# An antibody Fv against an arginine-rich face of an S26 signal peptidase

An arginine on the last strand of the target, an S26 family signal peptidase from Actinomycetes, reached between the heavy and light chains of the starting antibody. Around it lay more arginines and a patch of leucines.

Target sequence: MIRLLGDLLRRRLLLVTVEGTSMTPTYSPGDRLLVRRVAFETLRRGDAVVLRSPGPEFPGEPRYLVKRAAALPGDPVPAGVPAPDPVVPDGRLAVLGDNTGGSADSRHMGLLSSAAVVGVVLRRMT

Starting Fv: VH: EVKLHQSGAELVNPGASVKISCKAPGYSFTDDLIEWVKQRPGHGLEWIGEIIAEFDIINYNEKFKDKATFTADTSSNTAYMQLSSLTSDDSAVYYCAKERFDYWGQGTTVTVSS VL: DIELTQSPSSMYASLGERVTITCKASQDIFRSLNWFQQKPGKSPKTLIYHADNLDDGVPSRFSGSGSGQDYSLIISSLEFEDMGIYYCLQTFSVPLTFGGGTKLELK

Folding the sequences together gives this model.
Amino acid sequence: MIRLLGDLLRRRLLLVTVEGTSMTPTYSPGDRLLVRRVAFETLRRGDAVVLRSPGPEFPGEPRYLVKRAAALPGDPVPAGVPAPDPVVPDGRLAVLGDNTGGSADSRHMGLLSSAAVVGVVLRRMT
Amino acid sequence: EVKLHQSGAELVNPGASVKISCKAPGYSFTDDLIEWVKQRPGHGLEWIGEIIAEFDIINYNEKFKDKATFTADTSSNTAYMQLSSLTSDDSAVYYCAKERFDYWGQGTTVTVSS
Amino acid sequence: DIELTQSPSSMYASLGERVTITCKASQDIFRSLNWFQQKPGKSPKTLIYHADNLDDGVPSRFSGSGSGQDYSLIISSLEFEDMGIYYCLQTFSVPLTFGGGTKLELK
């Protein structure tokens, strides 16, 4: 879980604050991340991606998740991820949290739609 | 495929300023995060900082915050770096690159006369 | 600032030899490490991103490995065109920092 901290550079960049632990030890609660909004086709395996969380949120504060893009179309489906085929199909991805014991991700939800992808984490800010 | 094009070599006097341009023909380049890198002979590569051209500022390396100024012109799809108060230590090749360093400019050699 | 220490600073190797170049970070960078090749008079070219992913068009004899603070670039069988300078870069946290480079020369 992450919080969108501000409106700076709203069309292309996001500055987000980490609130959950699913990406520990890589990202800890309170870390600020620079995120680039991207088309799904530009993702690389291993990107930390920001995903739209399902469900309605308070006005002006949509919920987002950060996870690792573990498998993209054409990649093998990772161990422990339920899927009908051993290879990720077009329009889908597998995401895993870096906190292996403390993440609800594709091991629980299966492959996610490419439509859930908002952006990629570029780097942690100081 | 995608090539970044930088302005030509500069020979300048100490204390002067120089402005280096960077653009990518054929698409909206100034919406990207643009990285700037310095390479002196024998000193390897140094990150100067980065800008989203449309919004002006993201990050300067603290070492360069009083040396480099990033700007952009969205109408010409061009990013710029100005180096001020030039000294011999500023003689280097300067590169622009895209946010993931997939694509680099050809480099701009700046020579500060002694 | 996160320092990257490359080793060796230069080396000689023979055609067909396995070459290993290392990059040690001053702290965990969580595999946010890229490798670049720079040939004389040219801009750097990406080889590896996120520690072990081969960039498009890079020969399969190149590979990367590592985690935490310790990373390696490996050339499984050296080719003549592999001569040049190799750099690592961490992209985990600002300021971004490069290793000092490794010059690879033919023996």

The structures were computed, and every change in binding was a prediction, never a measurement. H: and L: mark the antibody's heavy and light chains, numbered sequentially; target residues have no prefix.

That arginine, Arg123, began salt-bridged to H:Glu35 and H:Glu50. Other heavy-chain acids paired with Arg12, Arg36 and Arg44. In CDR-L3, L:Phe92 and L:Val94 made backbone hydrogen bonds with Arg124. Each round modified the working design, the best so far, and was compared with it.

## Round 1

With H:Arg100Leu/L:Phe30Tyr/L:Ser32Tyr/L:Phe92Ala, predicted binding was weaker. The leucine in CDR-H3 found Arg36 and Leu122 but gave up the salt bridge to Asp47, while alanine kept only the backbone bond to Arg124. L:Tyr32 gained hydrogen bonds to Tyr27 and the Val121 backbone in a shifted pose, apparently too little compensation.

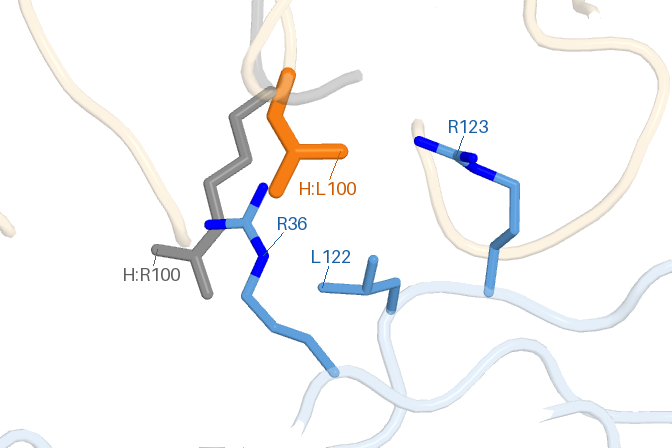
H:Arg100Leu near Arg36, Leu122 and Arg123, with the old binder laid onto the new pose, the old side chain gray, the new orange and target residues blue. Each close-up shows one of several predicted models, with close polar atoms joined by dashes; the discussion ignores those that don't recur across predictions.

## Round 2

H:Asp32Phe/L:Val94Lys lowered predicted affinity. Phenylalanine in CDR-H1 could not replace the salt bridge to Arg36. Valine had nestled against Arg123, Met125 and Thr126; lysine only grazed Met125 and lost the backbone bond to Arg124. Both changes plausibly suited this positive surface poorly.

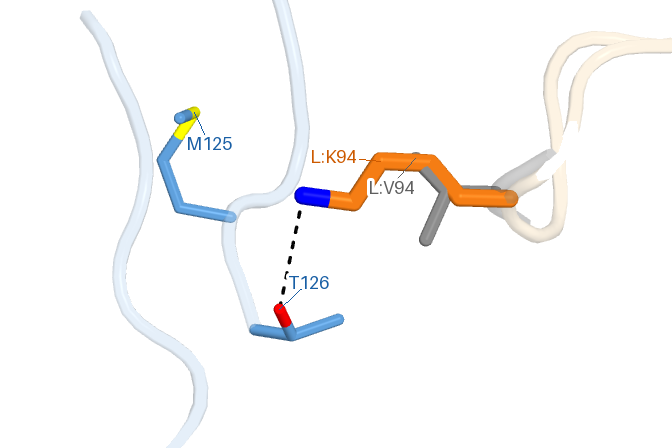
L:Val94Lys beside Met125 and Thr126, with the old binder superimposed.

## Round 3

H:Arg100Phe/L:Phe92Leu left predicted binding about the same. The new phenylalanine traded the Asp47 salt bridge for contact with Leu34, Leu122 and Arg123, while the leucine lost Thr26, Tyr27 and Arg124. The Fv adopted a different pose, so this said little about either position in the original one. The starting design stayed.

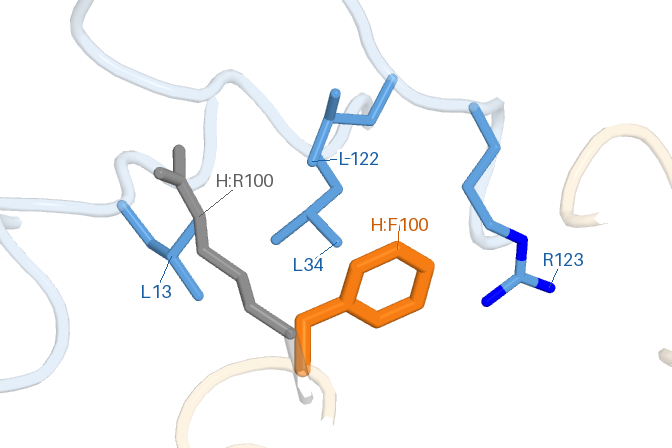
H:Arg100Phe among Leu13, Leu34, Leu122 and Arg123, with the old binder superimposed.

## Round 4

The modelled interaction got weaker with H:Thr30Asp/H:Asp32Asn/H:Phe55Glu/L:Phe92Leu. The added acids only brushed Arg12 and Arg11, while neutral asparagine lost the Arg36 salt bridge. Leucine kept the backbone bond to Arg124 without the ring's packing. Peripheral charge seemingly could not replace established contacts.

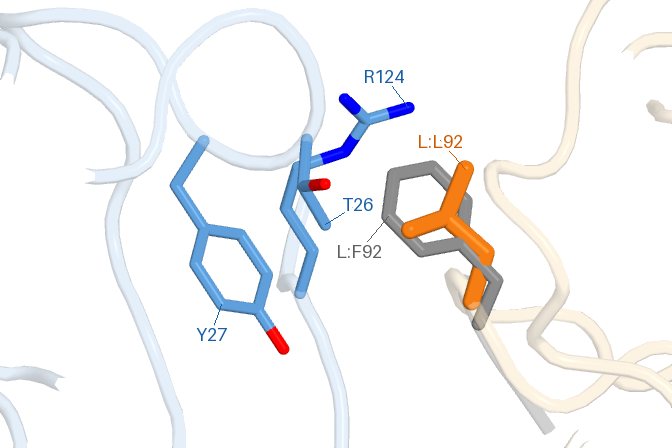
L:Phe92Leu beside Thr26, Tyr27 and Arg124.

## Round 5

L:Phe30Arg/L:Tyr49Phe/L:Asp55Glu/L:Phe92His weakened predicted binding. The two original phenylalanines had covered the loop from Pro25 to Tyr27, and neither polar replacement settled against it. L:Phe49 still met Arg44, though L:Glu55 did not. The pose shifted, and H:Glu99 lost its bond to the Arg123 backbone.

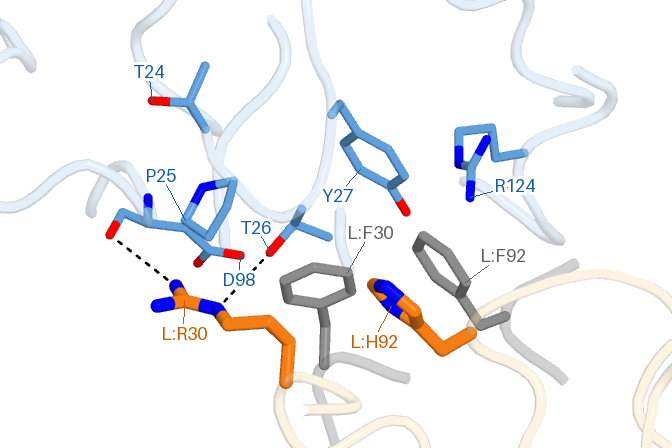
L:Phe30Arg and L:Phe92His near Pro25, Thr26, Tyr27 and Arg124.

## Round 6

Predicted affinity fell with H:Leu33Tyr/H:Glu54Ile/L:Tyr49Leu/L:Asp55Ser. The tyrosine lay against Leu13, Leu34 and Leu122 and hydrogen-bonded to Arg123, and isoleucine met Arg11. However, both light-chain positions let go of Arg44, and H:Asp31 lost its Arg12 salt bridge. Those losses may have outweighed the extra packing.

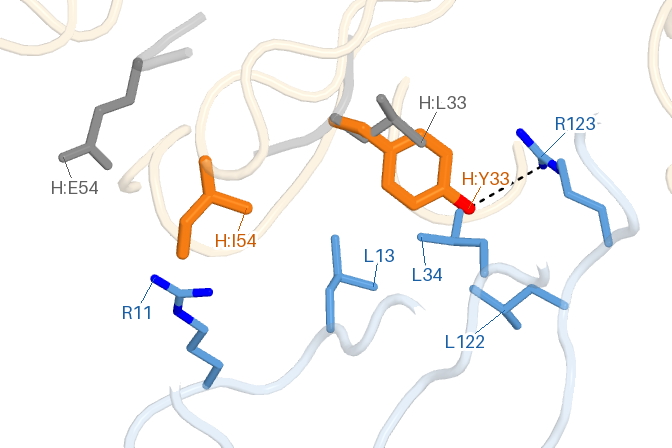
H:Leu33Tyr and H:Glu54Ile near Arg11, Leu13, Leu34, Leu122 and Arg123, with the old binder superimposed.

## Round 7

L:Phe30His/L:Tyr49Val/L:Asp55Asn/L:Leu96Ala gave a weaker modelled interaction. Histidine preserved the loop contacts and added a hydrogen bond to Thr26, and valine still reached Arg44. Alanine, though, no longer touched Arg123 as leucine had. That gap, or the acid removed near Arg44, could account for the decline.

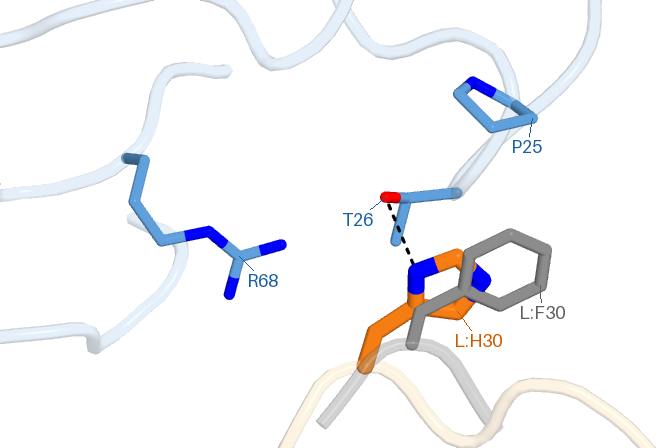
L:Phe30His with Pro25, Thr26 and Arg68.

## Round 8

For H:Glu99Gln/L:Leu96Met, predicted binding was weaker. Methionine maintained contact with Arg123. Glutamine lost the glutamate's Arg36 salt bridge, its packing against Arg36 and Leu122, and its bond to the Arg123 backbone. Position 99 was thus the likelier cause, though charge and packing disappeared together.

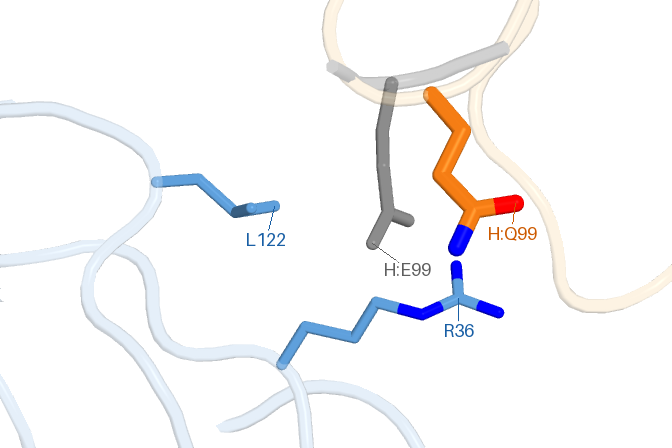
H:Glu99Gln near Arg36 and Leu122.

## Round 9

H:Phe55Trp/L:Phe92Asp reduced predicted affinity. The larger ring in CDR-H2 reached Leu13, and aspartate formed a salt bridge with Arg124. In exchange, position 92 lost its backbone pairing and its cover of Thr26 and Tyr27, and L:His50 left Gly46. An ion pair appeared to be a poor substitute for that close fit.

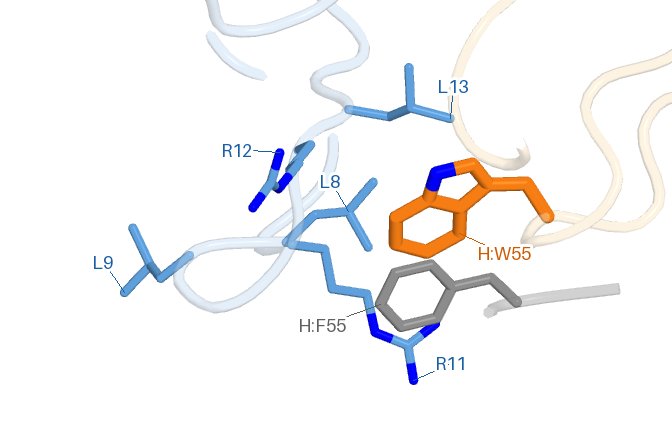
H:Phe55Trp near Arg11, Arg12 and Leu13.

## Round 10

Predicted affinity hardly moved with H:Phe55Leu/L:Val94Pro, and the working design was unchanged. Leucine picked up Leu13, while proline, which has no backbone NH, lost the bond to Arg124. The H:Glu35 salt bridge to Arg123 also went. New contacts from H:Leu33 to Leu34 and H:Arg100 to Leu122 perhaps balanced the losses.

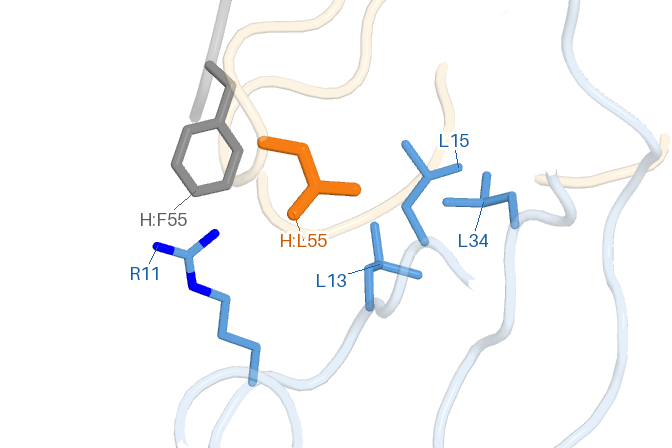
H:Phe55Leu among Arg11, Leu13, Leu15 and Leu34, with the old binder superimposed.

## Round 11

With H:Glu35Ile/H:Ile52Gly/H:Glu99Tyr/H:Asp102Ser, predicted binding was stronger, and this became the working design. Salt bridges to Arg123, Arg36 and Arg44 were surrendered, but tyrosine retained the packing against Arg36 and Leu122 that glutamine had lost. An aromatic ring can suit both a guanidinium group and a leucine.

Glycine largely vacated Leu13, H:Leu33 took up that contact, and H:Glu54 and H:Asp56 both paired with Arg11. Removing bulk may have let CDR-H2 settle closer, although no single substitution could be credited.

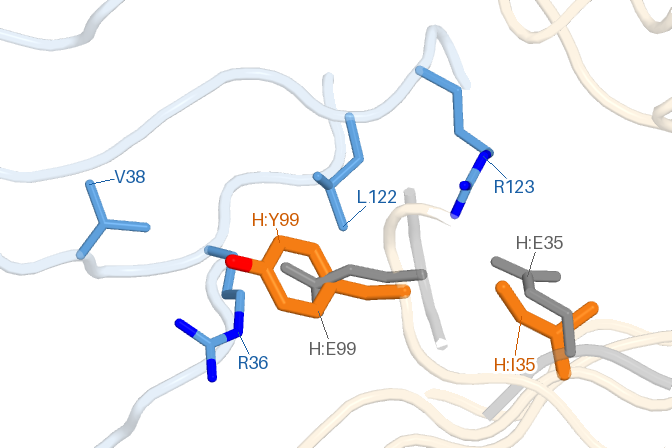
H:Glu99Tyr and H:Glu35Ile with Arg36, Val38, Leu122 and Arg123.

## Round 12

H:Asp31Tyr/L:Tyr49Leu/L:Thr91Arg/L:Phe92Tyr weakened the modelled interaction. L:Tyr92 kept the phenylalanine's contacts and added hydrogen bonds to Arg124 and the Thr26 backbone. Any benefit was probably masked: position 31 lost its Arg12 salt bridge, leucine scarcely reached Arg44, and the new arginine put a like charge beside Arg123.

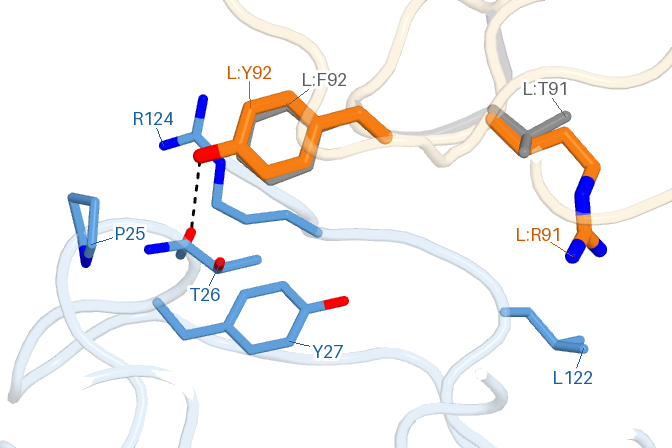
L:Phe92Tyr and L:Thr91Arg near Thr26, Tyr27, Leu122 and Arg124.

## Round 13

H:Ile35Glu/H:Ile57Trp made no clear difference to predicted binding and was not kept. Glutamate restored its Arg123 salt bridge, and tryptophan added Met125 to the isoleucine's Leu13 and Leu34 contacts. Meanwhile H:Glu54 lost its bridge to Arg11, H:Asn59 left Met125 and H:Tyr99 left Arg36, suggesting a roughly even trade.

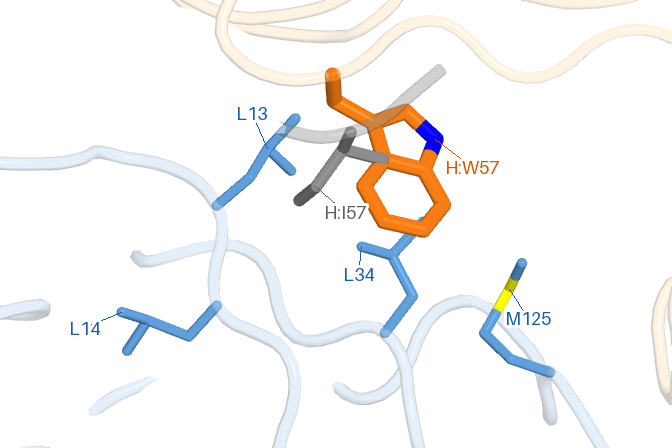
H:Ile57Trp with Leu13, Leu14, Leu34 and Met125.

## Round 14

Predicted affinity fell sharply with H:Asp56Gly/H:Tyr99Glu/L:Phe30Asn/L:Val94Lys. Glycine abandoned Arg11, glutamate regained the Arg36 bridge without the tyrosine's packing, and lysine again lost the Arg124 backbone bond. Asparagine hydrogen-bonded to Thr26 and Asp98, but the pose shifted and H:Leu33 and H:Ile57 left Leu13. Disturbing several anchors at once likely explained the size of the drop.

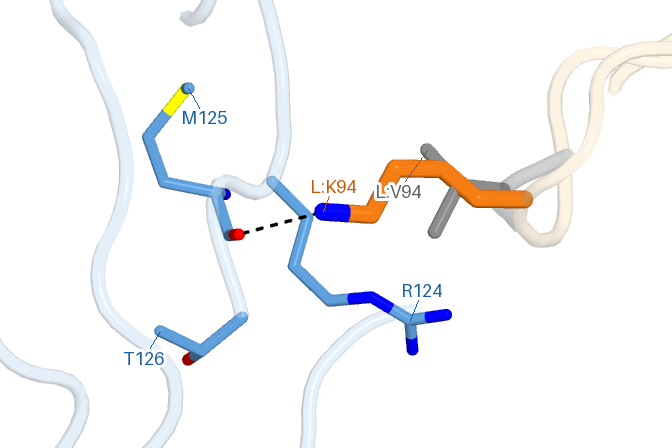
L:Val94Lys near Arg124, Met125 and Thr126, with the old binder superimposed.

## Round 15

H:Asp31Tyr/H:Ile57Tyr/L:Phe30Tyr/L:Asp55Ala made predicted binding weaker. L:Tyr30 preserved the loop contacts, H:Tyr57 exchanged Leu13 for Met125, and alanine lost a faint touch on Arg44. Probably more important, position 31 lost its Arg12 bridge and both CDR-H2 acids lost theirs to Arg11.

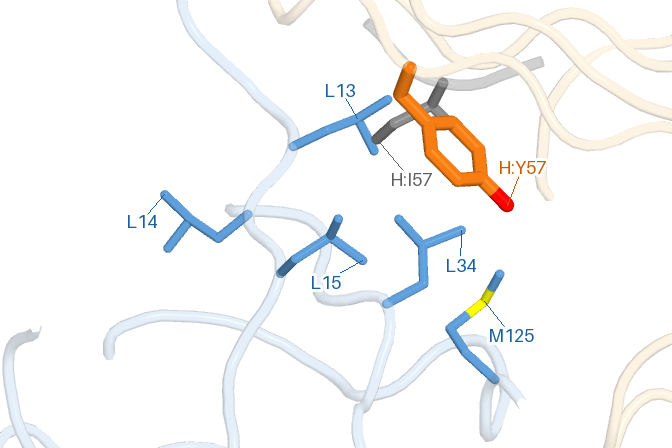
H:Ile57Tyr among Leu13, Leu15, Leu34 and Met125.

## Round 16

Predicted affinity rose with H:Ser28Asp/H:Ser102Glu, and both substitutions were kept. Aspartate came within marginal reach of Arg12, and glutamate, like the serine before it, only skimmed Arg44. Direct contacts did not explain the gain; longer-range attraction to the positive surface may have contributed.

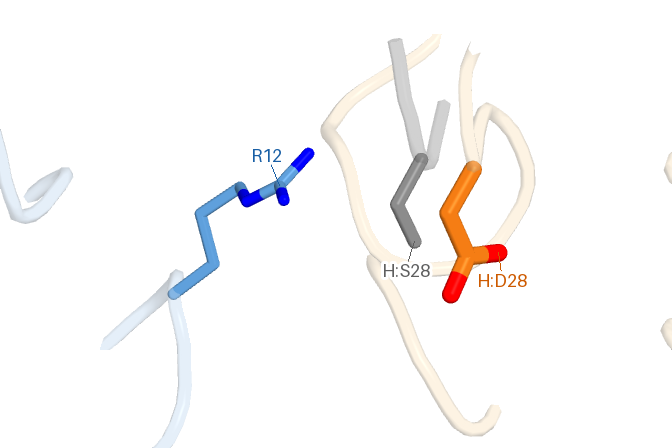
H:Ser28Asp near Arg12.

## The final design

The round 16 design was the best overall, with a confidently modelled interface and far stronger predicted binding than the start. It carried H:Ser28Asp/H:Glu35Ile/H:Ile52Gly/H:Glu99Tyr/H:Asp102Glu and the original light chain.

Final Fv: VH: EVKLHQSGAELVNPGASVKISCKAPGYDFTDDLIIWVKQRPGHGLEWIGEIGAEFDIINYNEKFKDKATFTADTSSNTAYMQLSSLTSDDSAVYYCAKYRFEYWGQGTTVTVSS VL: DIELTQSPSSMYASLGERVTITCKASQDIFRSLNWFQQKPGKSPKTLIYHADNLDDGVPSRFSGSGSGQDYSLIISSLEFEDMGIYYCLQTFSVPLTFGGGTKLELK

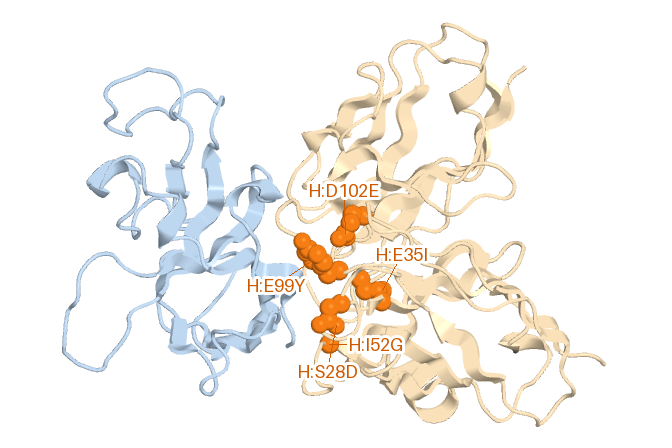
The final complex, with the target pale blue, the binder pale orange and side chains that differ from the start as orange spheres.

## What this target wants from a binder

Because substitutions always came in groups, preferences at single positions remain inferences. The predictions favor acids facing the arginines: H:Glu54 and H:Asp56 for Arg11, H:Asp31 and H:Asp32 for Arg12 and Arg36, H:Glu50 for Arg123, and L:Asp55 for Arg44, with further negative charge at H:28 and H:102. H:Arg100 supplies the opposite charge for Asp47.

Between these, they favor close nonpolar packing: H:Leu33 and H:Ile57 on the leucine patch, with glycine at H:52, and H:Tyr99 across Arg36 and Leu122. Not every possible salt bridge is needed, as isoleucine at H:35 showed. In the light chain, they favor aromatic rings at L:30 and L:92 over the Pro25 loop and at L:49 against Arg44, with L:Val94 and L:Leu96 flanking Arg123 and CDR-L3 backbone-paired to Arg124.

The predictions argue against adding positive side chains to CDR-L3, removing the acids that hold Arg11 and Arg12, or accepting new polar contacts at the cost of established packing.